# Designing a nanobody against nitrate reductase

The target is a nitrate reductase from the Terrabacteria group, possibly a single domain of it.

Target sequence: MIVNPGGSSNPENAGRIREIKQWVSEKLSLSDETTVMVTELRCTEPGCPPLETVIAIMEPEKPLQQHKIHKPVVEVEIEDILDIAGERTPGD

Starting nanobody, numbered sequentially rather than by an antibody scheme: QVQLQESGGGLVQPGGSLRLSCAASGSISRYLFLGWYRQPPGKQREWVATIAFNDDTGYADSVKGRFAISRDNAKNTVYLQMNDLKPEDTAVYYCNASNLKRESWGQGTQVTVSS

Here is the predicted structure of the unmutated complex.
């Protein structure tokens, strides 16, 4: 896996990361005890797709949850976050 | 897939400090998330702290302000500095390295906080 180290050093990324964290917390109705992290990765295989966004959700007594969006951070939109909410089943 | 080995646990009095180390058999810079978890006696394993590839950090509410996670990519090592330790911090502490497809856990190191 090739990981892009530069997400937080780009002003456009920092602002979008903040928006994505807010969208995730609101649209997934996450508790105050939940931490959301957002980072960017490059493809892990030859001939790979471009930059991708990974959202990690840390809850006190649950395994780390990770969601990949096939877009760079700056291209992530609220619709992508709503798709993640749709992937979670009731009772999660 | 990386192999992880924790060290630095032990017996400490309340208010004391310990620094846990997690040595990796390979490059830790290839993982999106590096973290520490703990399992108190008779309880479920719980998240403690995470450091992301972009160096963002997150902490469980119970340890904020007392614990600090860091990493040294050149040494392939993740650290957990634990200050102002309390009896409720007693647990087996596990190091974790994770990306979308793979997850590795260490064997654990015991931390006991007792007067």
């Amino acid at each position: 896996m090739i990981v892009n180290p530069g997400g937080s050093s780009n002003p456009e990324n920092a602002g979008r990361i903040r928006e994505i964290k807010q969208w995730v917390s609101e649209k997934l109705s996450l508790s105050d005890e939940t931490t959301v992290m957002v980072t960017e990765l490059r493809c892990t295989e030859p001939g790979c797709p471009p930059l991708e966004t990974v959202i990690a959700i840390m809850e006190p007594e649950k395994p780390l949850q990770q969601h990949k969006i096939h877009k760079p951070v700056v291209e992530v939109e609220i619709e992508d976050i709503l798709d993640i909410a749709g992937e979670r089943t009731p009772g999660d | 897939q990386v192999q992880l080995q924790e060290s630095g646990g032990g017996l400490v009095q309340p208010g004391g400090s310990l620094r846990l180390s997690c040595a990796a058999s390979g490059s830790i810079s290839r993982y999106l998330f590096l973290g520490w978890y703990r399992q108190p006696p008779g309880k479920q394993r719980e998240w403690v702290a995470t450091i992301a590839f972009n160096d963002d950090t997150g902490y469980a509410d119970s340890v904020k302000g007392r614990f600090a996670i860091s990493r040294d990519n050149a040494k392939n090592t993740v650290y957990l500095q634990m200050n102002d330790l309390k009896p409720e911090d007693t647990a087996v502490y596990y190091c974790n390295a994770s990306n979308l497809k793979r997850e590795s856990w260490g064997q654990g190191t015991q931390v006991t906080v007792s007067s």

All structures and binding effects here are computed predictions, not experimental measurements.

## Trial 1

The starting nanobody, our template, receives tyrosine in place of Phe33 and leucine in place of Asp56. Phe33, in CDR1, packs against target Thr39, Val54, Ala56, Leu64 and Gln66. Asp56, in CDR2, forms a salt bridge with target Lys21 and rests on Met37.

Predicted affinity decreases sharply, and no reliable pose emerges. Burying a hydroxyl in a largely nonpolar patch and removing a charge pair could each be costly.

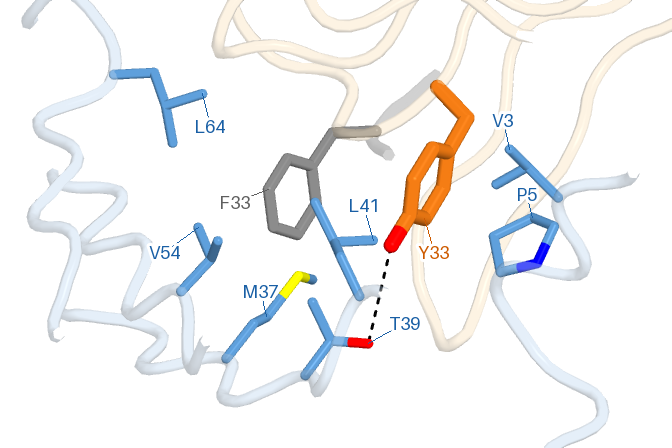
Tyrosine in place of Phe33 near target Thr39, Val54 and Leu64, with the old side chain gray, the new one orange and target residues blue. Throughout, dashed lines are the polar contacts of just the one model drawn; a bond that most other predictions lack is treated as absent in the text.

## Trial 2

Lysine goes in place of Gly58 and glycine in place of Leu100. Gly58, in CDR2, grazes target Thr35 and Met37, while Leu100, in CDR3, lies against target Val54 and Lys68.

The pair is predicted to destabilize the complex severely, and the model cannot place the binder with confidence. Lysine may crowd a tight spot, while glycine gives up leucine's hydrophobic contact.

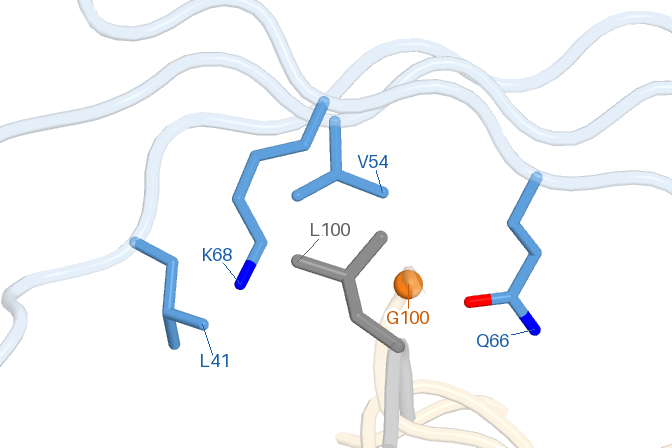
Glycine in place of Leu100, with target Val54, Gln66 and Lys68.

## Trial 3

The mutations are methionine in place of Arg30, which brushes target Val3, and lysine in place of Ser98, which hydrogen-bonds to target Gln66.

Predicted affinity is essentially unchanged. Met30 skims target Ile2, Lys98 lies along Leu64 and Gln66, and binder Phe53 picks up target Leu41. New packing may offset the missing hydrogen bond.

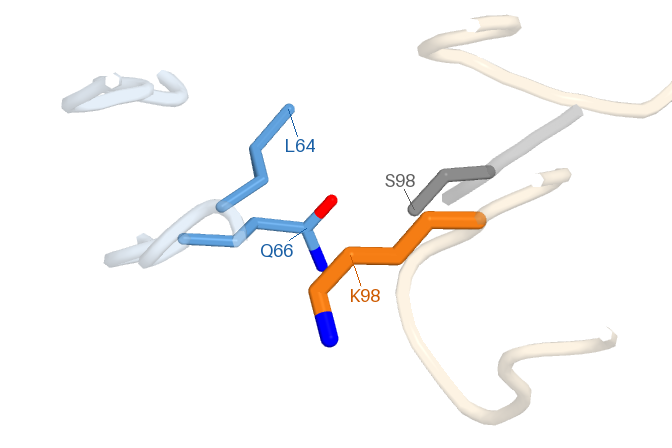
Lysine in place of Ser98, with target Leu64 and Gln66.

## Trial 4

This trial puts valine in place of Leu32 and serine in place of Asn99. Leu32 contacts target Val3, Leu41 and Val54; the backbone of Asn99 hydrogen-bonds to target Gln66.

The result is a predicted loss. Val32 keeps only Leu41, Ser99 just grazes Gln66, and binder Phe53 leaves target Pro5. Valine may be too short to span the hydrophobic patch.

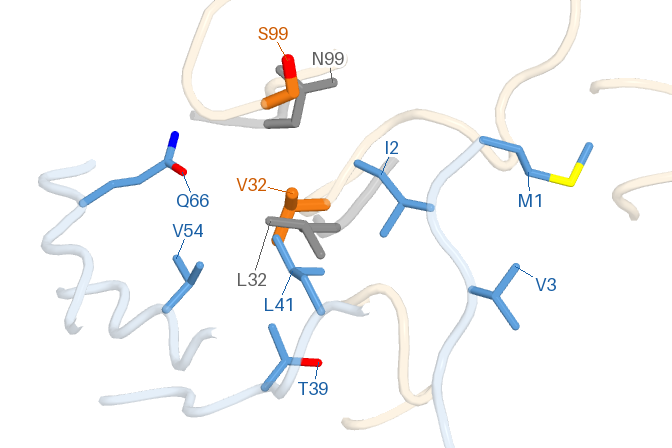
Valine in place of Leu32 and serine in place of Asn99, with target Val3, Leu41, Val54 and Gln66.

## Trial 5

In CDR1, tyrosine goes in place of Ser29 and glycine in place of Tyr31. Neither original residue touches the target consistently.

The pair is computed to be neutral. Tyr29 stays free, and Gly31 brushes target Pro5 and Leu41. Binder Ile28, Arg30 and Phe53 gain contacts with target Ile2, the Arg42 backbone and Leu41, respectively. However, binder Leu32 loses target Leu41 and Val54, and Leu100 also loses Val54, so the changes seem to cancel.

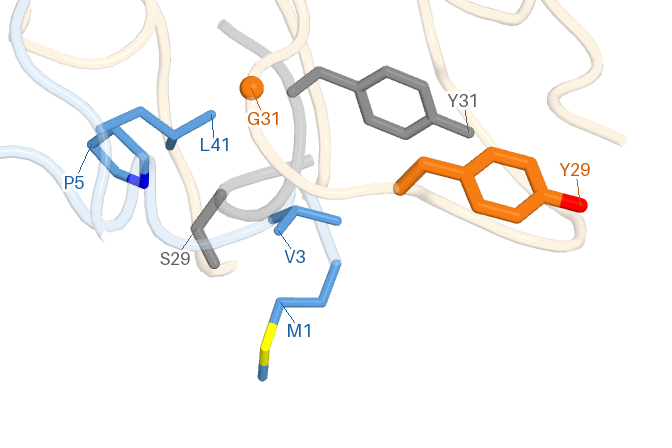
Tyrosine in place of Ser29 and glycine in place of Tyr31, with target Val3, Pro5 and Leu41.

## Trial 6

Next come asparagine in place of Arg30 and arginine in place of Ser98. The old residues lightly touch target Val3 and hydrogen-bond to Gln66, respectively.

By the model, binding is about as likely as before. Asn30 makes no lasting contact, while Arg98 keeps a hydrogen bond to Gln66 and adds packing on target Leu64. Position 98 apparently has room for a long side chain, with no evident benefit.

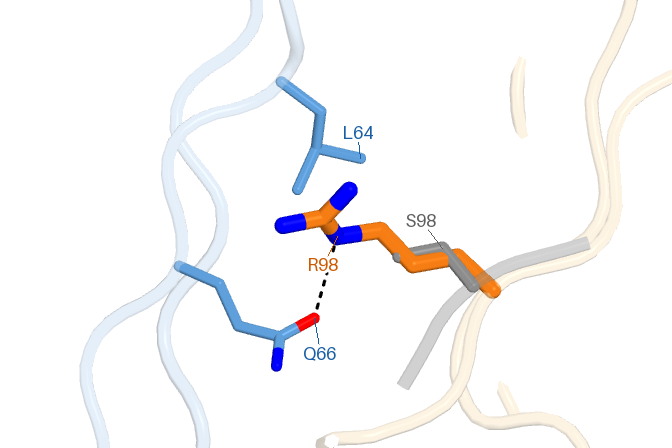
Arginine in place of Ser98, with target Leu64 and Gln66.

## Trial 7

The template takes aspartate in place of Ser29 and isoleucine in place of Tyr31, two residues without stable target contacts.

Predicted affinity decreases. Both new residues skim target Val3, Ile31 also brushes Asn4, and binder Asn76 meets target Met1. These peripheral contacts do not explain the loss.

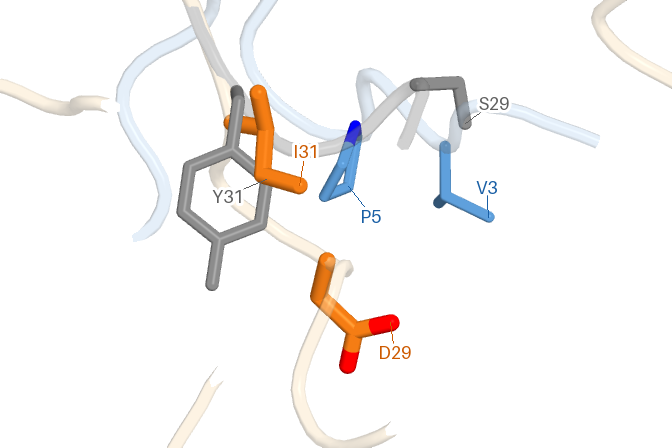
Aspartate in place of Ser29 and isoleucine in place of Tyr31 near target Val3 and Pro5, with the old binder laid onto the new pose.

## Trial 8

Leucine goes in place of Phe53, which rests on target Pro5, and tyrosine in place of Lys101, which forms a salt bridge with target Glu45.

The pair is predicted to stabilize the complex and becomes the new template. Leu53 lightly touches target Gly6, Gly7, Thr39 and Glu40, Tyr101 has no steady partner, and binder Thr50 gains target Met58. A smaller residue at 53 may let CDR2 settle better, although neither mutation is tested alone.

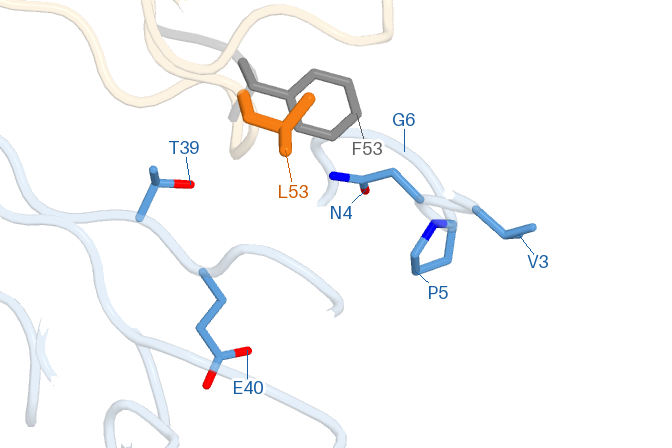
Leucine in place of Phe53, with target Pro5, Gly6, Thr39 and Glu40.

## Trial 9

CDR2 receives aspartate in place of Ala52 and histidine in place of Leu53. Ala52 grazes target Met37 and Thr39; Leu53 brushes Gly6, Gly7, Thr39 and Glu40.

This is computed to be strongly unfavorable. Asp52 presses on Met37 and hydrogen-bonds to Thr39, while His53 bonds to the Glu40 backbone and touches target Leu41. Binder Asn54 trades its bond to the target Val38 backbone for one to Thr39, and Thr50 loses target Met58. The new hydrogen bonds may not repay the cost of burying a charge.

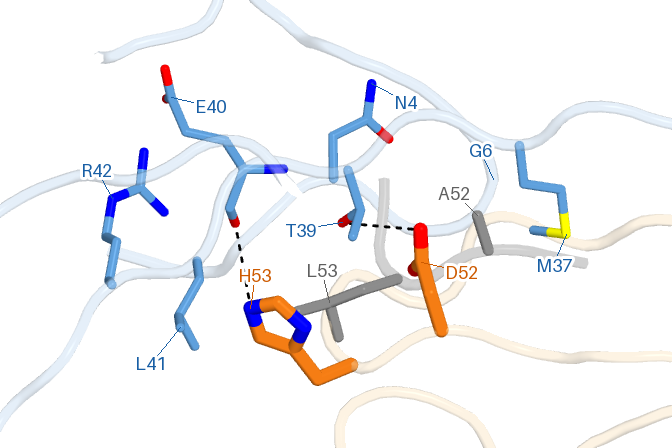
Aspartate in place of Ala52 and histidine in place of Leu53, with target Met37, Thr39, Glu40 and Leu41.

## Trial 10

The mutations are phenylalanine in place of Leu53, which skims the target around Gly6 and Thr39, and glutamate in place of Asp56, the partner of target Lys21 and Met37.

The model finds this variant less likely to bind. Glu56 keeps both partners, and Phe53 contacts target Pro5 and Thr39. However, binder Asn54 loses the target Val38 backbone, and both it and Phe33 lose Thr39. Either larger side chain could be displacing its neighbors.

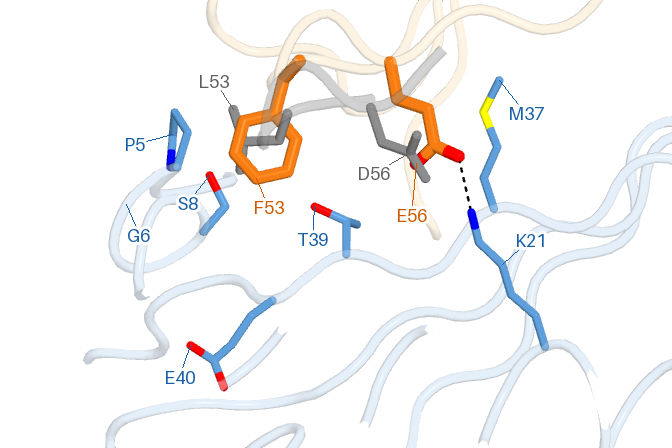
Phenylalanine in place of Leu53 and glutamate in place of Asp56, with target Pro5, Lys21, Met37 and Thr39.

## Trial 11

Histidine goes in place of Leu32, which sits against target Leu41 and Val54, and leucine in place of Asn54, which hydrogen-bonds to the target Val38 backbone and touches Thr39.

A large predicted loss follows, with no dependable pose. Both mutations plausibly mismatch their surroundings: histidine brings polarity to a hydrophobic patch, and leucine's side chain cannot hydrogen-bond.

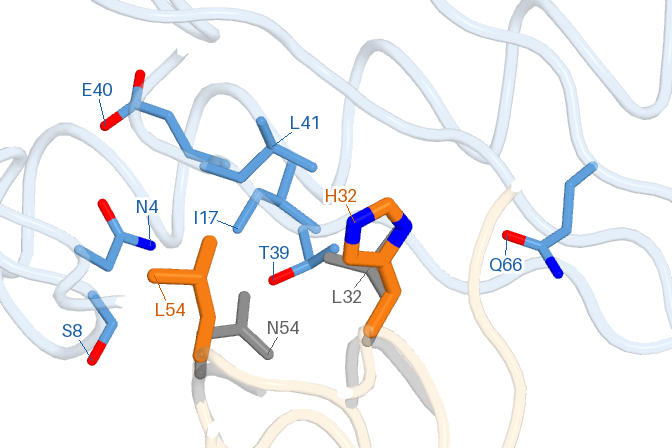
Histidine in place of Leu32 and leucine in place of Asn54, with target Thr39, Glu40 and Leu41.

## Trial 12

This trial puts threonine in place of Gly58, beside target Thr35 and Met37, and arginine in place of Ser98, which hydrogen-bonds to target Gln66.

Predicted affinity decreases steeply, and the pose is uncertain. Arg98 was tolerated in trial 6, albeit on the earlier template, so crowding by Thr58 is the likelier cause.

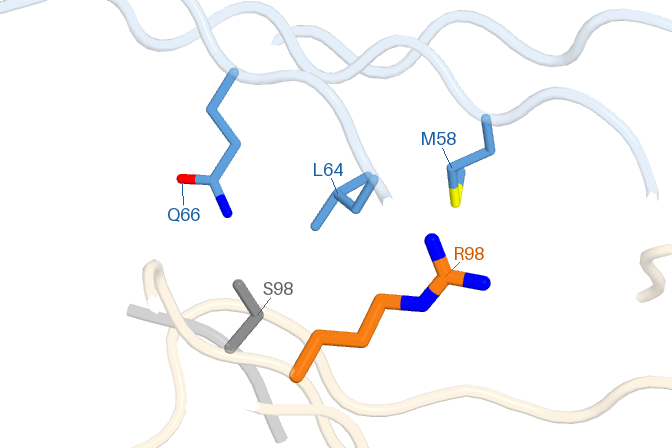
Arginine in place of Ser98, with target Met58, Leu64 and Gln66.

## Trial 13

The template receives tyrosine in place of Thr57, which grazes target Met37, and leucine in place of Tyr101, which has no regular target contact.

The pair is computed to be unfavorable. Tyr57 still only grazes Met37 and Leu101 stays free, so the contacts offer no explanation.

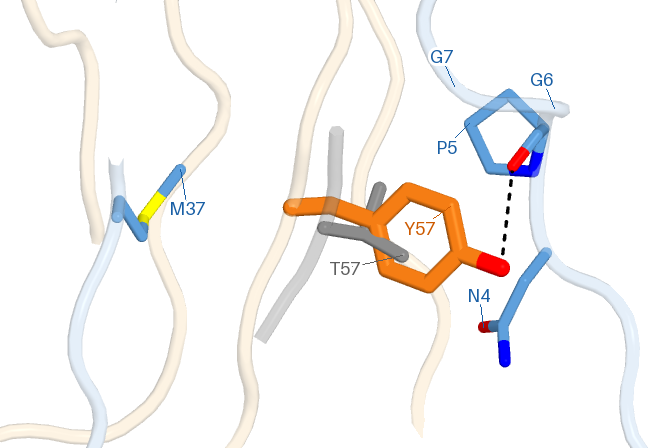
Tyrosine in place of Thr57, with target Pro5, Gly6 and Met37.

## Trial 14

In CDR3, proline goes in place of Tyr101 and tryptophan in place of Glu103. Neither old residue holds a steady target contact.

These mutations are predicted to destabilize the complex greatly. Trp103 reaches target Leu64, but framework Trp47 loses its backbone hydrogen bond with target Pro60, Thr50 loses target Met58, and Leu100 loses target Val54. Proline may distort the loop, or tryptophan may wedge the proteins apart.

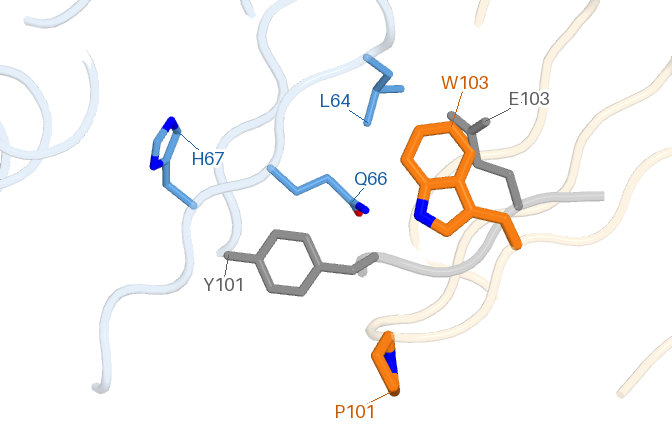
Proline in place of Tyr101 and tryptophan in place of Glu103, with target Leu64, Gln66 and His67.

## Trial 15

Here leucine goes in place of Gly58, next to target Thr35 and Met37, and glycine in place of Leu100, which contacts target Val54 and Lys68.

By the model, binding becomes far less likely. The pose shifts, with Leu58 against Met37 and Gly100 only brushing target Leu64 and Gln66. Contacts form elsewhere, but binder Leu32 loses target Val54 and Trp47 loses its bond with target Pro60. As in trial 2, added bulk at 58 and lost packing at 100 could both contribute.

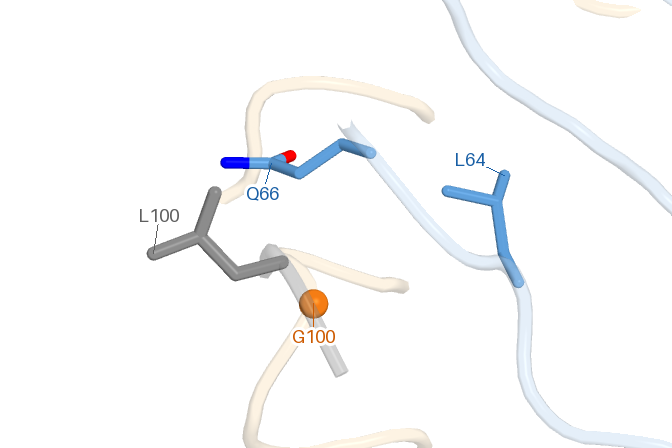
Glycine in place of Leu100 near target Leu64 and Gln66, with the old binder laid onto the new pose.

## Trial 16

The mutations are serine in place of Asn54, which engages the target Val38 backbone and Thr39, and histidine in place of Tyr101, which lacks a steady partner.

The outcome is a predicted loss. Ser54 preserves both contacts and adds a backbone hydrogen bond to Thr39, while His101 remains free. The contacts do not account for this, though every variant that replaces Tyr101 has fared worse, hinting at an indirect role.

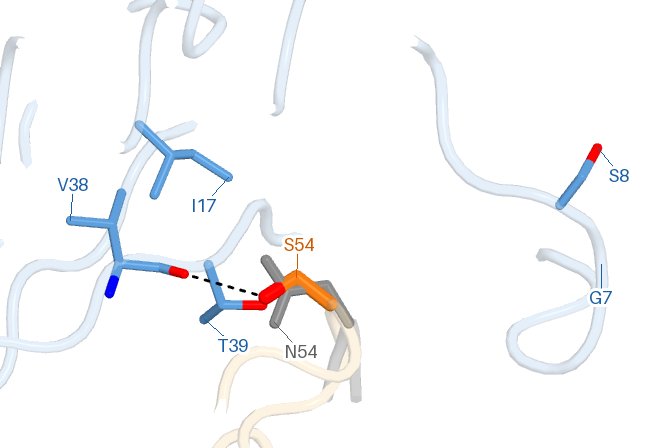
Serine in place of Asn54, with target Val38 and Thr39.

## Trial 17

Valine goes in place of Leu53, which skims target Gly6, Gly7, Thr39 and Glu40, and serine in place of Asn99, now only grazing target Gln66.

Predicted affinity increases, and this design becomes the template. Val53 packs against Thr39 and Ser99 still grazes Gln66, although binder Thr50 loses target Met58 and Asn54 loses Thr39. Compact, branched valine may fit better here. Ser99's presence in a gain also suggests that Val32 drove the loss in trial 4.

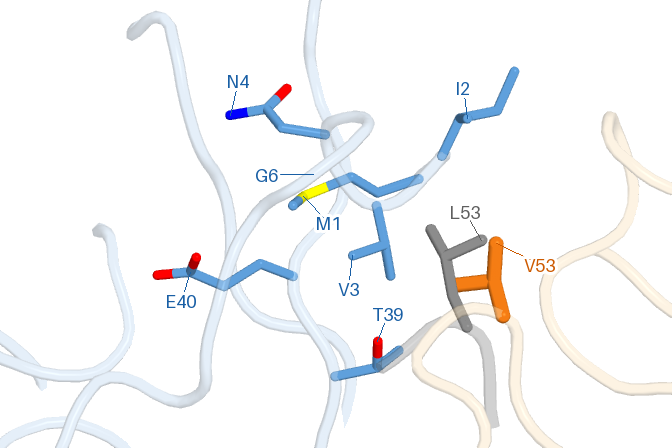
Valine in place of Leu53, with target Gly6, Thr39 and Glu40.

## Trial 18

CDR2 takes histidine in place of Val53, which rests on target Thr39, and alanine in place of Gly58, close to target Thr35 and Met37.

The pair is computed to be highly unfavorable. His53 finds no stable contact, and Ala58 presses on Met37. Binder Asn54 loses the target Val38 backbone, and Asp56 loses its salt bridge with target Lys21. Even a methyl group at 58 may displace CDR2, but His53 also accompanied the large loss in trial 9.

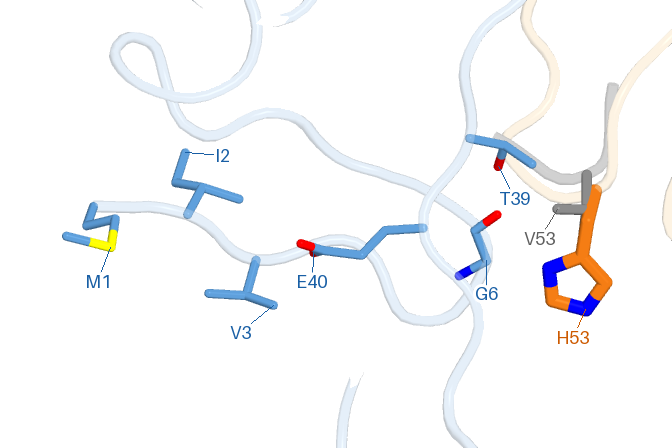
Histidine in place of Val53, with target Gly6, Thr39 and Glu40.

## Trial 19

In CDR3, isoleucine goes in place of Ser99, which brushes target Gln66, and glutamate in place of Arg102, which has no lasting target contact.

This yields a predicted gain, and both mutations are kept. Ile99 packs against target Val3, while Glu102 stays free. The added hydrophobic contact is a plausible cause, though the charge reversal could also matter.

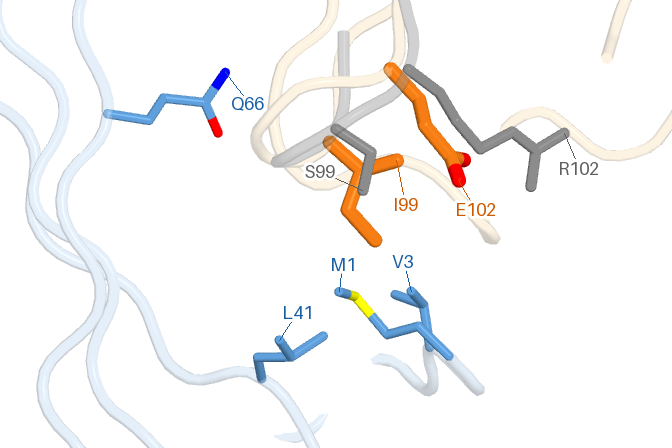
Isoleucine in place of Ser99 and glutamate in place of Arg102, with target Val3, Leu41 and Gln66.

## What this target wants from a binder

The best design comes from trial 19 and carries Val53, Ile99, Tyr101 and Glu102. Its predicted affinity is far above that of the starting nanobody, and its interface is modelled with confidence.

Final sequence: QVQLQESGGGLVQPGGSLRLSCAASGSISRYLFLGWYRQPPGKQREWVATIAVNDDTGYADSVKGRFAISRDNAKNTVYLQMNDLKPEDTAVYYCNASILYEESWGQGTQVTVSS

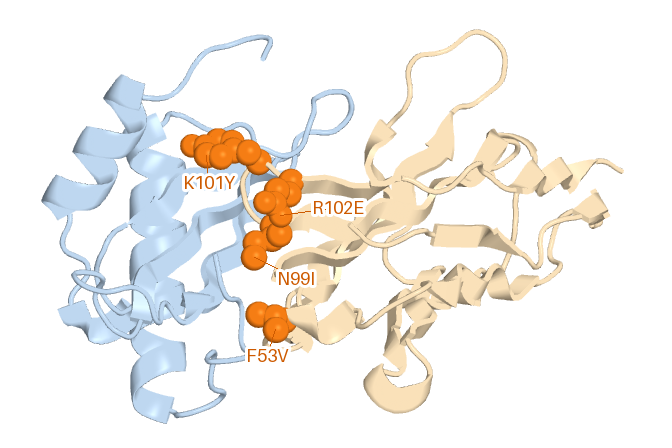
The final complex, with the target pale blue, the binder pale orange and the side chains that differ from the start as orange spheres.

The predictions favor hydrophobic side chains against the target's strands: binder Leu32 on Leu41 and Val54, Phe33 on the patch around Val54, Ala56 and Leu64, and Leu100 on Val54 and Lys68. Binder Trp47 and Thr50 cover target Thr35, Met58 and Met37. At the edge, the predictions favor branched nonpolar residues, with binder Val53 on target Pro5 and Thr39, and Ile99 on target Val3.

Polar contacts complete the modelled interface. Binder Asn54 bonds to the target Val38 backbone, Asp56 pairs with target Lys21, and the Trp47 backbone bonds with target Pro60. Binder Ser98 and the Leu100 backbone hold target Gln66. Positions 30 and 98 appear tolerant, while Tyr101 seems worth keeping despite its lack of contacts.

The predictions disfavor any side chain tried at binder position 58, aromatic rings at 53, charge at 52, smaller or polar residues at 32, glycine at 100 and proline at 101. Because all mutations came in pairs, these preferences remain inferences. Added contacts often accompany predicted losses when they come at the expense of existing ones.